# A nanobody against a fluke dynein light chain

The target is a dynein light chain from the Opisthorchiidae, a family of parasitic flukes. Its site consists mainly of an acidic helix face, the neighbouring strand and the N-terminal loop.

Target sequence: MEGQDSKKAQVIKAEMDTELQDEAIHTAAEACDRYDELSEIIEFVKKEFDKKHGQCWHCFAGTSFCSYFTCEENCFINFSYDGREFLLFKTPTGSN

Starting nanobody: QLQLVESGGGLVQAGGSMRLSCAASRNIYYLIRGWHRQAPGKQRELVAKIRVTRAEYADSVKGRFTISRDNTKNTVYLQMNSLKVEDTAVYYCAARSYVSEDPYWGQGTQVTVSS

Co-folded model of the target and the binder:
């Protein structure tokens, strides 16, 4: 049985500007190129987004999970890449 | 709107080298970037693309062509070495969003390799 192209990216759902969606997927792809462990991959993605777009971002990834959360407007993307589902979203910091 | 402008094409003798440049009108760092070519009477074909850190090449150019980028200048390059007459084509720069199926295309630059 031949494998599928696991490097294929697909947006599942997003409430996020298209340019930021591209950045999110690109950042996940970069993390996957650098790290083998999923924990390091999602840490890289979260930290890059905090650095570039302000806190607080959260990143989840895996093959079988459910989620329920509240996030800032236009700061949510759910996509697949490299055989994994990624969830990236921003919540308020409470700080000014 | 994204505009791509190719440059660096022209006439070169077989065995020679040439470097193509593609200047973008805005930041394209997060896009998939590539070079395609179309020889007379043939379909446009992928030559090289770069997705994050990985470059992929058509078999016919592996070892001879190198795609690269300069993130500070919104520019993508194609270094073409050991050129063959078969490499004669119009070369097109392409950039594609992860969320769109249609790439942006440049207008092309002619590369002619003489024997």
């Amino acid at each position: 049985m031949e494998g599928q192209d696991s490097k294929k990216a697909q947006v599942i759902k997003a409430e996020m500007d298209t340019e930021l969606q591209d950045e999110a997927i690109h950042t996940a792809a970069e993390a996957c190129d650098r790290y083998d462990e999923l924990s390091e991959i999602i840490e890289f993605v979260k930290k890059e987004f905090d650095k570039k777009h302000g806190q607080c971002w959260h990143c989840f990834a895996g093959t079988s999970f459910c989620s329920y959360f509240t996030c800032e407007e236009n700061c949510f993307i759910n996509f697949s890449y490299d055989g994994r589902e990624f969830l990236l979203f921003k919540t308020p910091t409470g700080s000014n | 709107q994204l505009q791509l402008v190719e440059s660096g094409g022209g006439l070169v003798q077989a065995g020679g080298s040439m470097r193509l440049s593609c200047a973008a009108s805005r930041n394209i760092y997060y896009l998939i970037r590539g070079w395609h070519r179309q020889a007379p009477g043939k379909q446009r074909e992928l030559v090289a693309k770069i997705r994050v850190t990985r470059a992929e090449y058509a078999d016919s150019v592996k070892g001879r062509f190198t795609i690269s980028r300069d993130n500070t200048k919104n520019t993508v390059y194609l270094q073409m070495n050991s050129l063959k007459v078969e490499d004669t084509a119009v070369y097109y720069c392409a950039a594609r969003s992860y969320v769109s199926e249609d790439p942006y295309w440049g207008q092309g630059t002619q590369v002619t390799v003489s024997s």

Numbering is sequential along each chain and follows no antibody scheme. At the start, the binder's CDR1 lies against target D22, E23 and H26, CDR2 covers the helix from H26 to D33, and CDR3 reaches from the helix to target V11. All structures and binding effects described here are calculated, and only experiments could confirm them.

## CDR3 and CDR1 beside the helix

The first variant, V99T, is predicted to be neutral. Binder V99 rests against target V11, T18 and Q21, whereas threonine sits against target A9, and binder E101 picks up target K8. This looks like an even trade of contacts, and the starting sequence remains the working design.

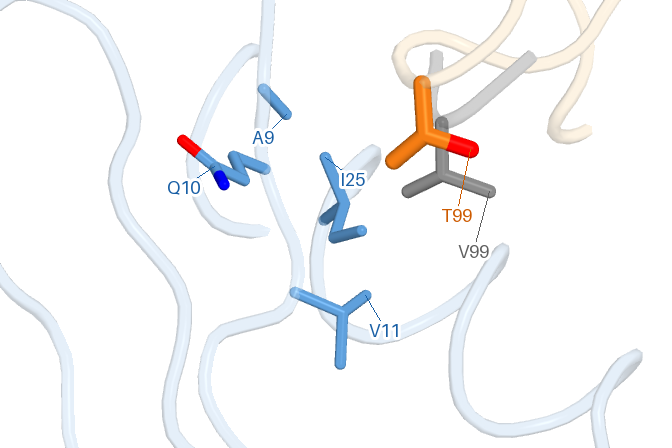
V99T, with the old binder laid onto the new pose, the old side chain gray, the new one orange, and target A9, Q10, V11 and I25 blue. These views use one predicted model apiece and draw its polar contacts as dashes; the description keeps to bonds found in a majority of the models.

S97R is strongly disfavored by the calculation. Binder S97 hydrogen-bonds to target D22, and an arginine might seem a natural partner for that acid. The variant cannot be placed reliably on the target, however, so there are no new contacts to explain the result.

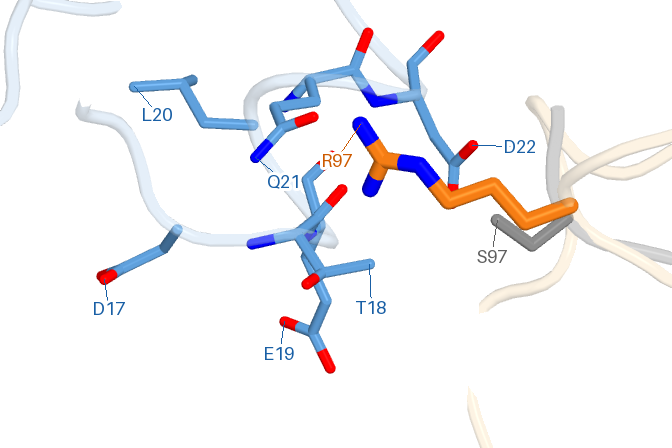
S97R laid onto the earlier design's pose, beside target D17 through D22.

With Y29W/V99T, the modelled interface improves. Binder Y29 meets only target H26, while the larger indole spans E23 as well. T99 again settles against target A9, and binder Y98 gains a hydrogen bond to target H26, although binder V52 loses target A29. Since V99T alone makes no clear difference, the tryptophan probably supplies the gain. Both swaps enter the working design.

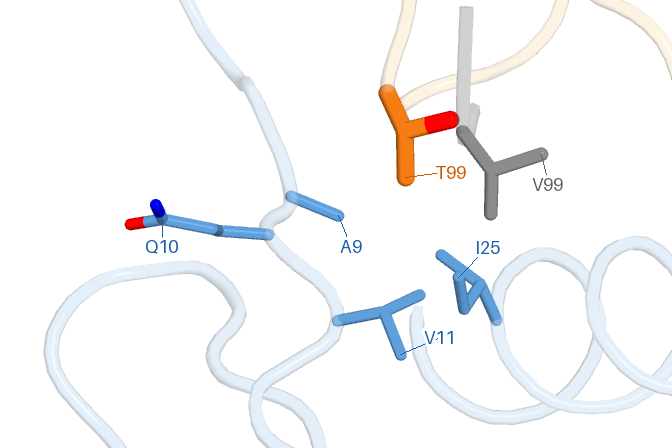
V99T with the old binder laid onto the new pose, near target A9, Q10, V11 and I25.

## The periphery and the helix face

Y57V/E101Q is predicted to be deleterious. Binder E101 forms a salt bridge with target K8 while lying near the like charge of target D5; glutamine removes both interactions and only grazes K8. Binder position 57 goes from no persistent contact to brushing target M1, and binder R54 loses its hydrogen bond to the backbone of target D33. The missing salt bridge is a plausible cost, but the swaps cannot be separated here.

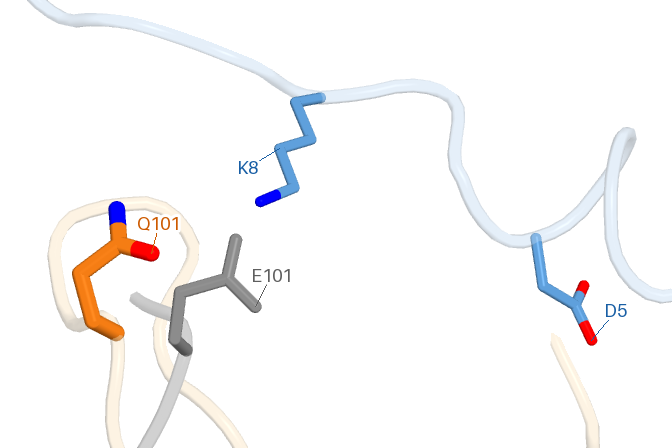
E101Q with target D5 and K8.

The modelled interface deteriorates with L31F. The leucine lightly contacts target D22 and H26, and phenylalanine finds no lasting partner. The binder shifts, gaining hydrogen bonds from its N27 to target E19 and its Y30 to target E23, but pulling W29 off target E23 and H26. The ring may act indirectly, by changing how CDR1 sits.

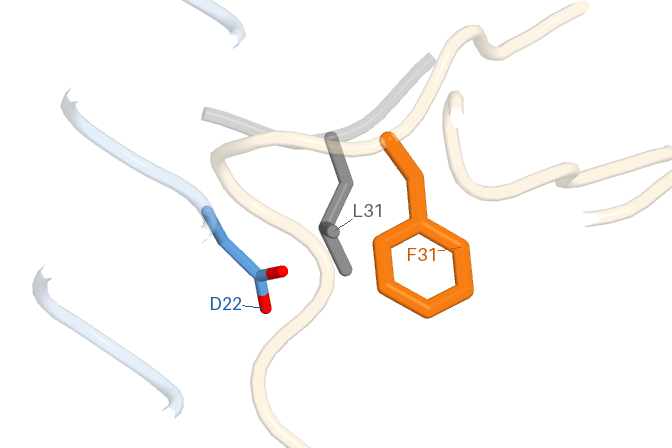
L31F beside target D22.

The calculation heavily disfavors R54D/Y98F, which yields no dependable bound arrangement. In the working design, binder R54 forms a salt bridge with target D33, so aspartate would set acid against acid. Binder Y98 lies among target I25, H26, A29 and Y81 and hydrogen-bonds to H26; phenylalanine keeps the ring but lacks the hydroxyl. Either swap, or both, could be responsible.

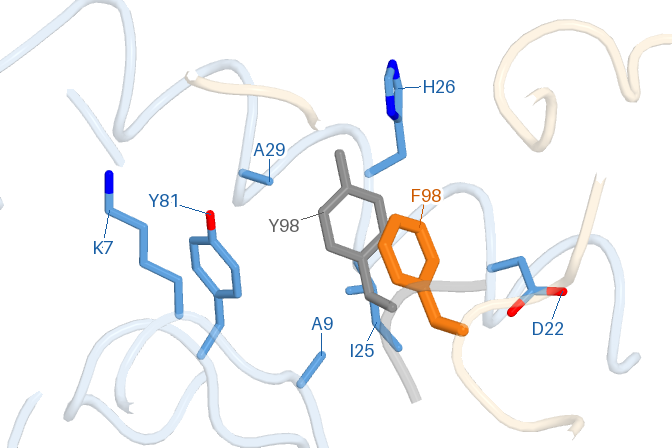
Y98F among target K7, A9, D22, I25, H26, A29 and Y81.

V52A is predicted to be beneficial and is carried forward. The valine contacts target H26 and E30, while alanine lies against target A29 and E30. Next door, binder T53 gains packing and hydrogen bonds with target D33, through its backbone as well as its side chain. A smaller residue appears to let CDR2 sit closer to the helix.

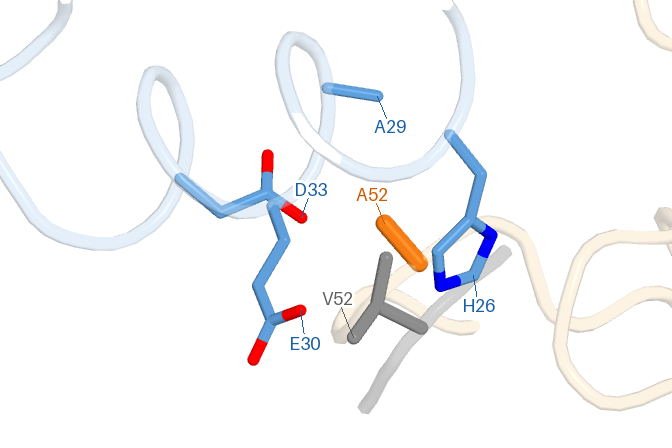
V52A against target H26, A29, E30 and D33.

## Around target K8 and D22

E101D leaves the modelled interface about as good as before. In the current working design, binder E101 has no persistent partner. Aspartate forms a salt bridge with target K8, and binder Y98 gains a backbone hydrogen bond with target A9. These additions bring no clear advantage, perhaps because an ion pair on a loop competes with water, and glutamate stays.

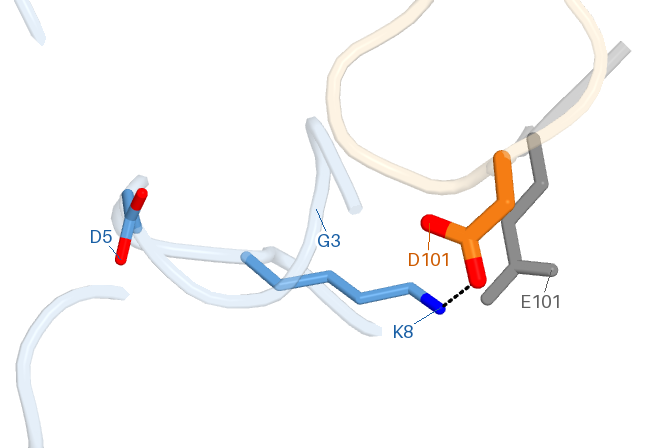
E101D with target G3, D5 and K8.

L31F, now on the A52 background, is again disfavored by the calculation. Leucine and phenylalanine both merely skim target D22. As before, binder N27 and Y30 gain hydrogen bonds to target E19 and E23, while binder W29 loses its packing, here against target E23, H26 and K52. The repeat suggests that the new polar contacts do not repay the displacement of the indole.

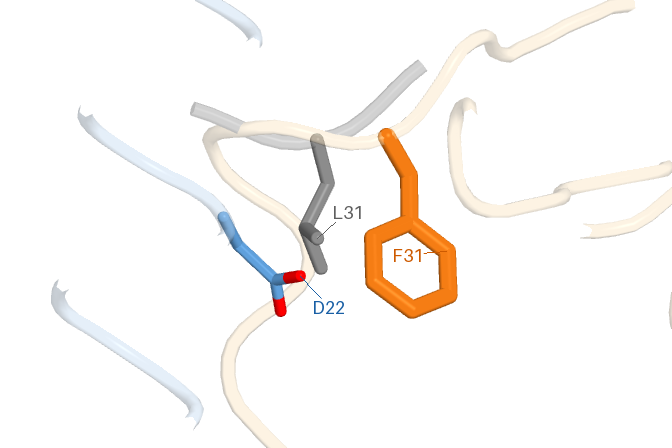
L31F and target D22.

S97K is favored by the calculation and joins the working design. The serine by now only brushes target D22, whereas lysine lies along it and forms a salt bridge. Binder Y98 gains the backbone hydrogen bond with target A9, although binder R51 comes near the like charge of target K7 and binder T53 loses its packing against target D33.

The salt bridge is the likely benefit, yet positive charge cannot be the whole story, given the result with arginine. A slender lysine may fit where a broad guanidinium group does not, but arginine was tried on the starting sequence, so the background could also matter.

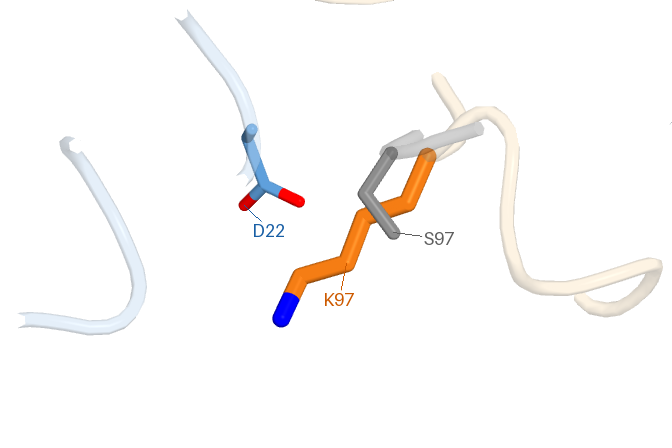
S97K beside target D22.

## Along the helix around target H26

Reverting with A52V is predicted to be deleterious. Valine trades target A29 for H26 again, and binder T53 loses its hydrogen bonds to target D33. New hydrogen bonds from the CDR1 backbone to target H26, and a salt bridge from binder E101 to target K8, do not compensate. This supports the idea that a small residue here lets its neighbour engage the helix.

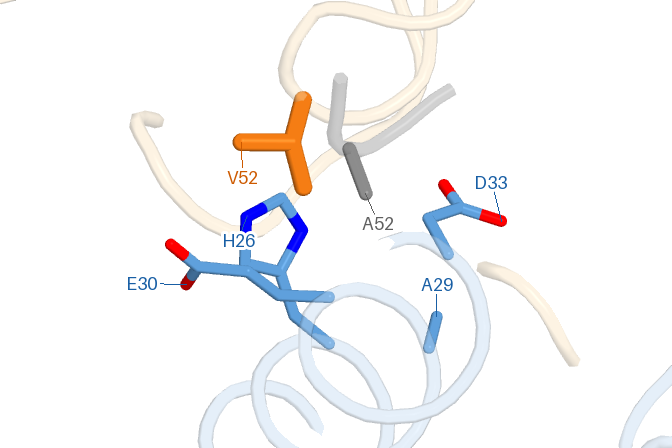
A52V against target H26, A29, E30 and D33.

With R96N/Y98N, the modelled interface deteriorates sharply, and no trustworthy complex emerges. The pair removes both the charge with which binder R96 pairs to target D5 and the ring that binder Y98 sets against target I25, H26, A29 and Y81. A short, neutral amide is unlikely to do either job, but the cost of each swap is unknown.

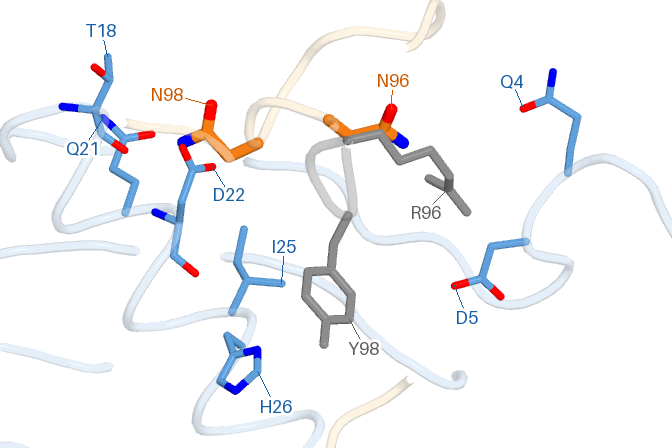
R96N/Y98N laid onto the earlier design's pose, with target Q4, D5, D22, I25 and H26 among the residues drawn.

The calculation disfavors the reversion W29Y. Tryptophan covers target E23 and H26, while tyrosine hardly reaches H26, and binder Y30 loses its hydrogen bond and packing with target E19. This isolates the value of W29, whose broad ring seems both to cover the helix and to help position its neighbour.

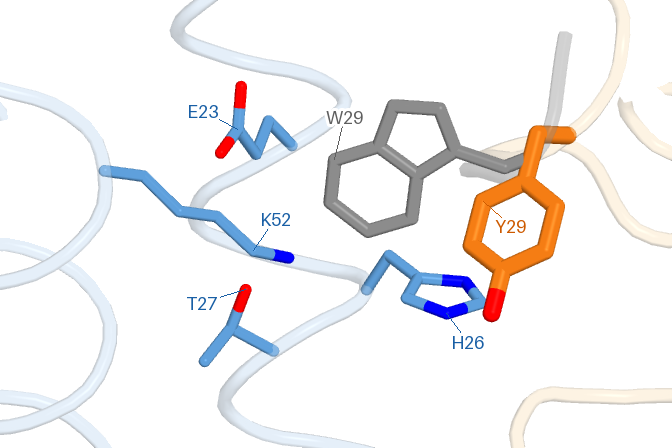
W29Y with target E23, H26, T27 and K52.

A52F is predicted to be strongly deleterious. Where alanine lies against target A29 and E30, the ring contacts target H26, E30 and R34. Binder T53 loses its backbone hydrogen bond to target D33, and binder R51 loses its hydrogen bond to target Y81. The bulk probably props CDR2 away from the surface, consistent with a preference for alanine over valine over phenylalanine.

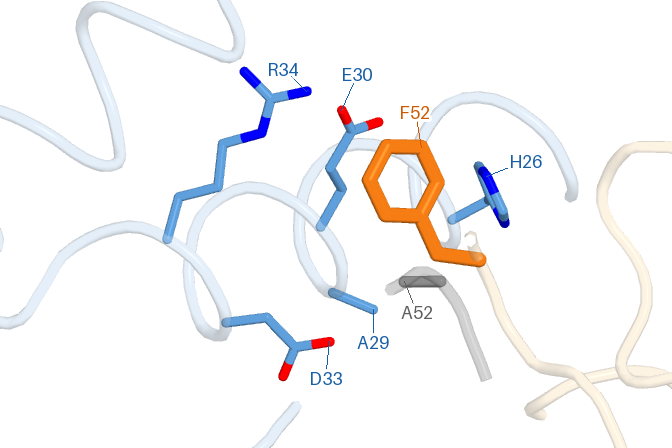
A52F among target H26, A29, E30, D33 and R34.

## The CDR1 and CDR3 tyrosines and their neighbours

L31I/T99Q is heavily disfavored by the calculation, which finds no convincing placement for the binder. Beforehand, L31 only grazes target H26 and T99 rests on target A9. Branching near the backbone might disturb CDR1, or a longer glutamine might crowd the target strand, but these modest contacts do not explain so large an effect.

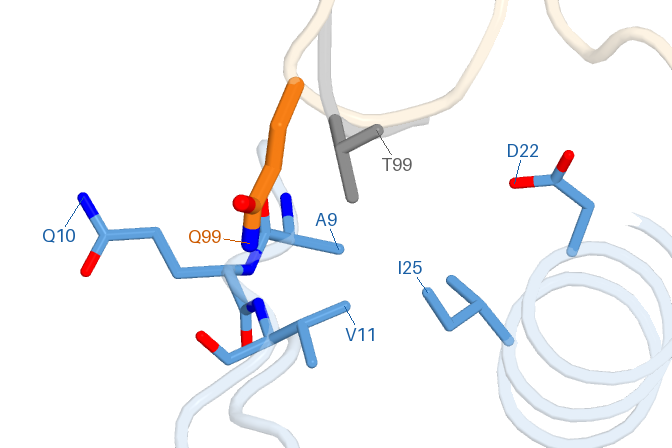
T99Q laid onto the earlier design's pose, near target A9, Q10, V11, D22 and I25.

The modelled interface deteriorates greatly with Y30M. Methionine keeps the tyrosine's contacts with target D22, E23 and H26 but gives up both the packing and the hydrogen bond with target E19. Binder R51 also loses its bond to target Y81. Hydrophobic contact alone seems insufficient here, and a rigid ring with a polar tip may suit this acidic patch better.

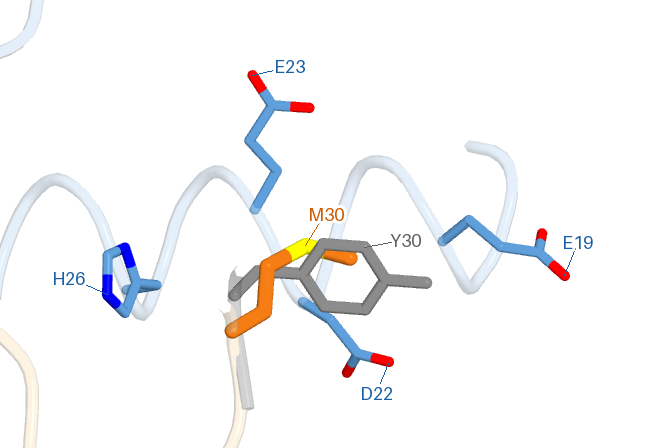
Y30M against target E19, D22, E23 and H26.

Y98R is predicted to be highly deleterious, leaving the binder's position uncertain. The tyrosine links two parts of the target, with its backbone bonded to A9 and its ring among I25, H26, A29 and Y81. A flexible, charged arginine is presumably a poor match for this largely nonpolar recess. As a single swap, it shows that changing Y98 can be enough to undo the modelled complex.

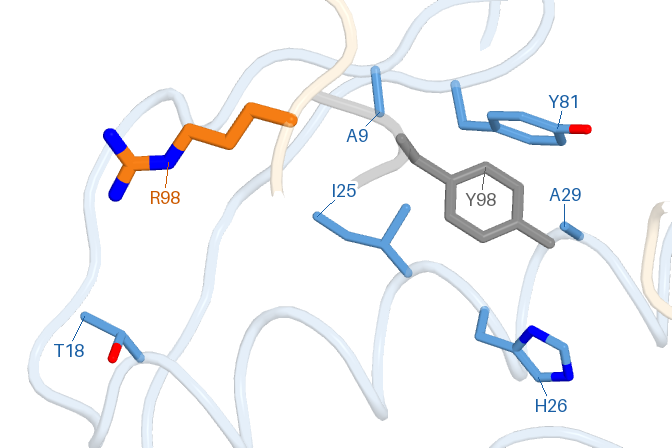
Y98R laid onto the earlier design's pose, with target A9, T18, I25, H26, A29 and Y81.

I32A/Y98D is also strongly disfavored by the calculation and gives no credible bound model. Aspartate would put a short, charged group where the ring met target I25, A29 and Y81, beside an already acidic helix. Binder I32 has no persistent target contact but may support its own loop. The result agrees with Y98R, although a contribution from I32A cannot be excluded.

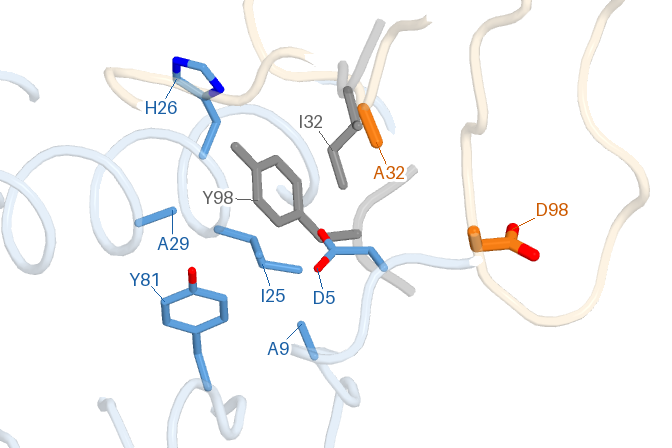
I32A/Y98D laid onto the earlier design's pose, with target D5, A9, I25, H26, A29 and Y81.

## The whole interface

The best design carries Y29W/V52A/S97K/V99T. Its modelled interface is greatly improved over the start and is predicted with confidence.

Final nanobody: QLQLVESGGGLVQAGGSMRLSCAASRNIWYLIRGWHRQAPGKQRELVAKIRATRAEYADSVKGRFTISRDNTKNTVYLQMNSLKVEDTAVYYCAARKYTSEDPYWGQGTQVTVSS

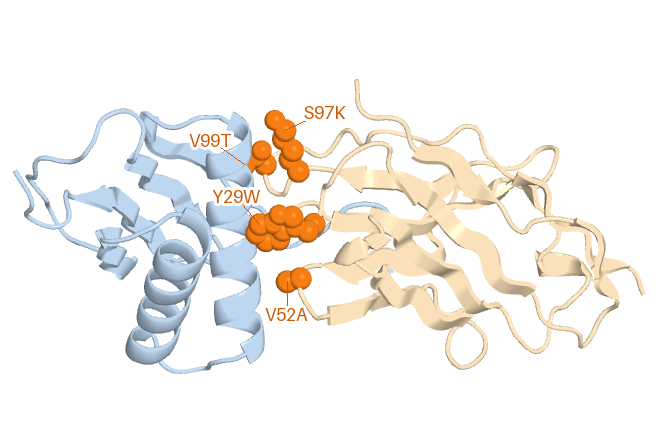
The final complex, with the target pale blue, the binder pale orange and the side chains changed by Y29W/V52A/S97K/V99T as orange spheres.

The predictions favor a binder that surrounds target H26 with aromatic rings. Binder Y98 occupies the recess formed with target I25, A29 and Y81, binder Y30 stretches along the helix to target E19, and tryptophan at position 29 covers target E23 and H26 better than tyrosine does. In CDR2, they favor a small residue at position 52, which appears to let T53 hydrogen-bond to target D33.

Around this core, the favored design meets the target's acids with basic side chains: binder K97 with target D22, binder R54 with target D33, and binder R96 with target D5. Only the lysine is supported by a single swap, since each arginine was changed together with Y98. Valine or threonine at position 99, and glutamate or aspartate at 101, are predicted to serve about equally.

The calculations argue against added bulk at binder position 52, phenylalanine at 31, and replacing the ring at 30 or 98 with a flexible or charged chain. They also caution against choosing by charge alone: opposite target D22, they support lysine at position 97 and give no support to arginine.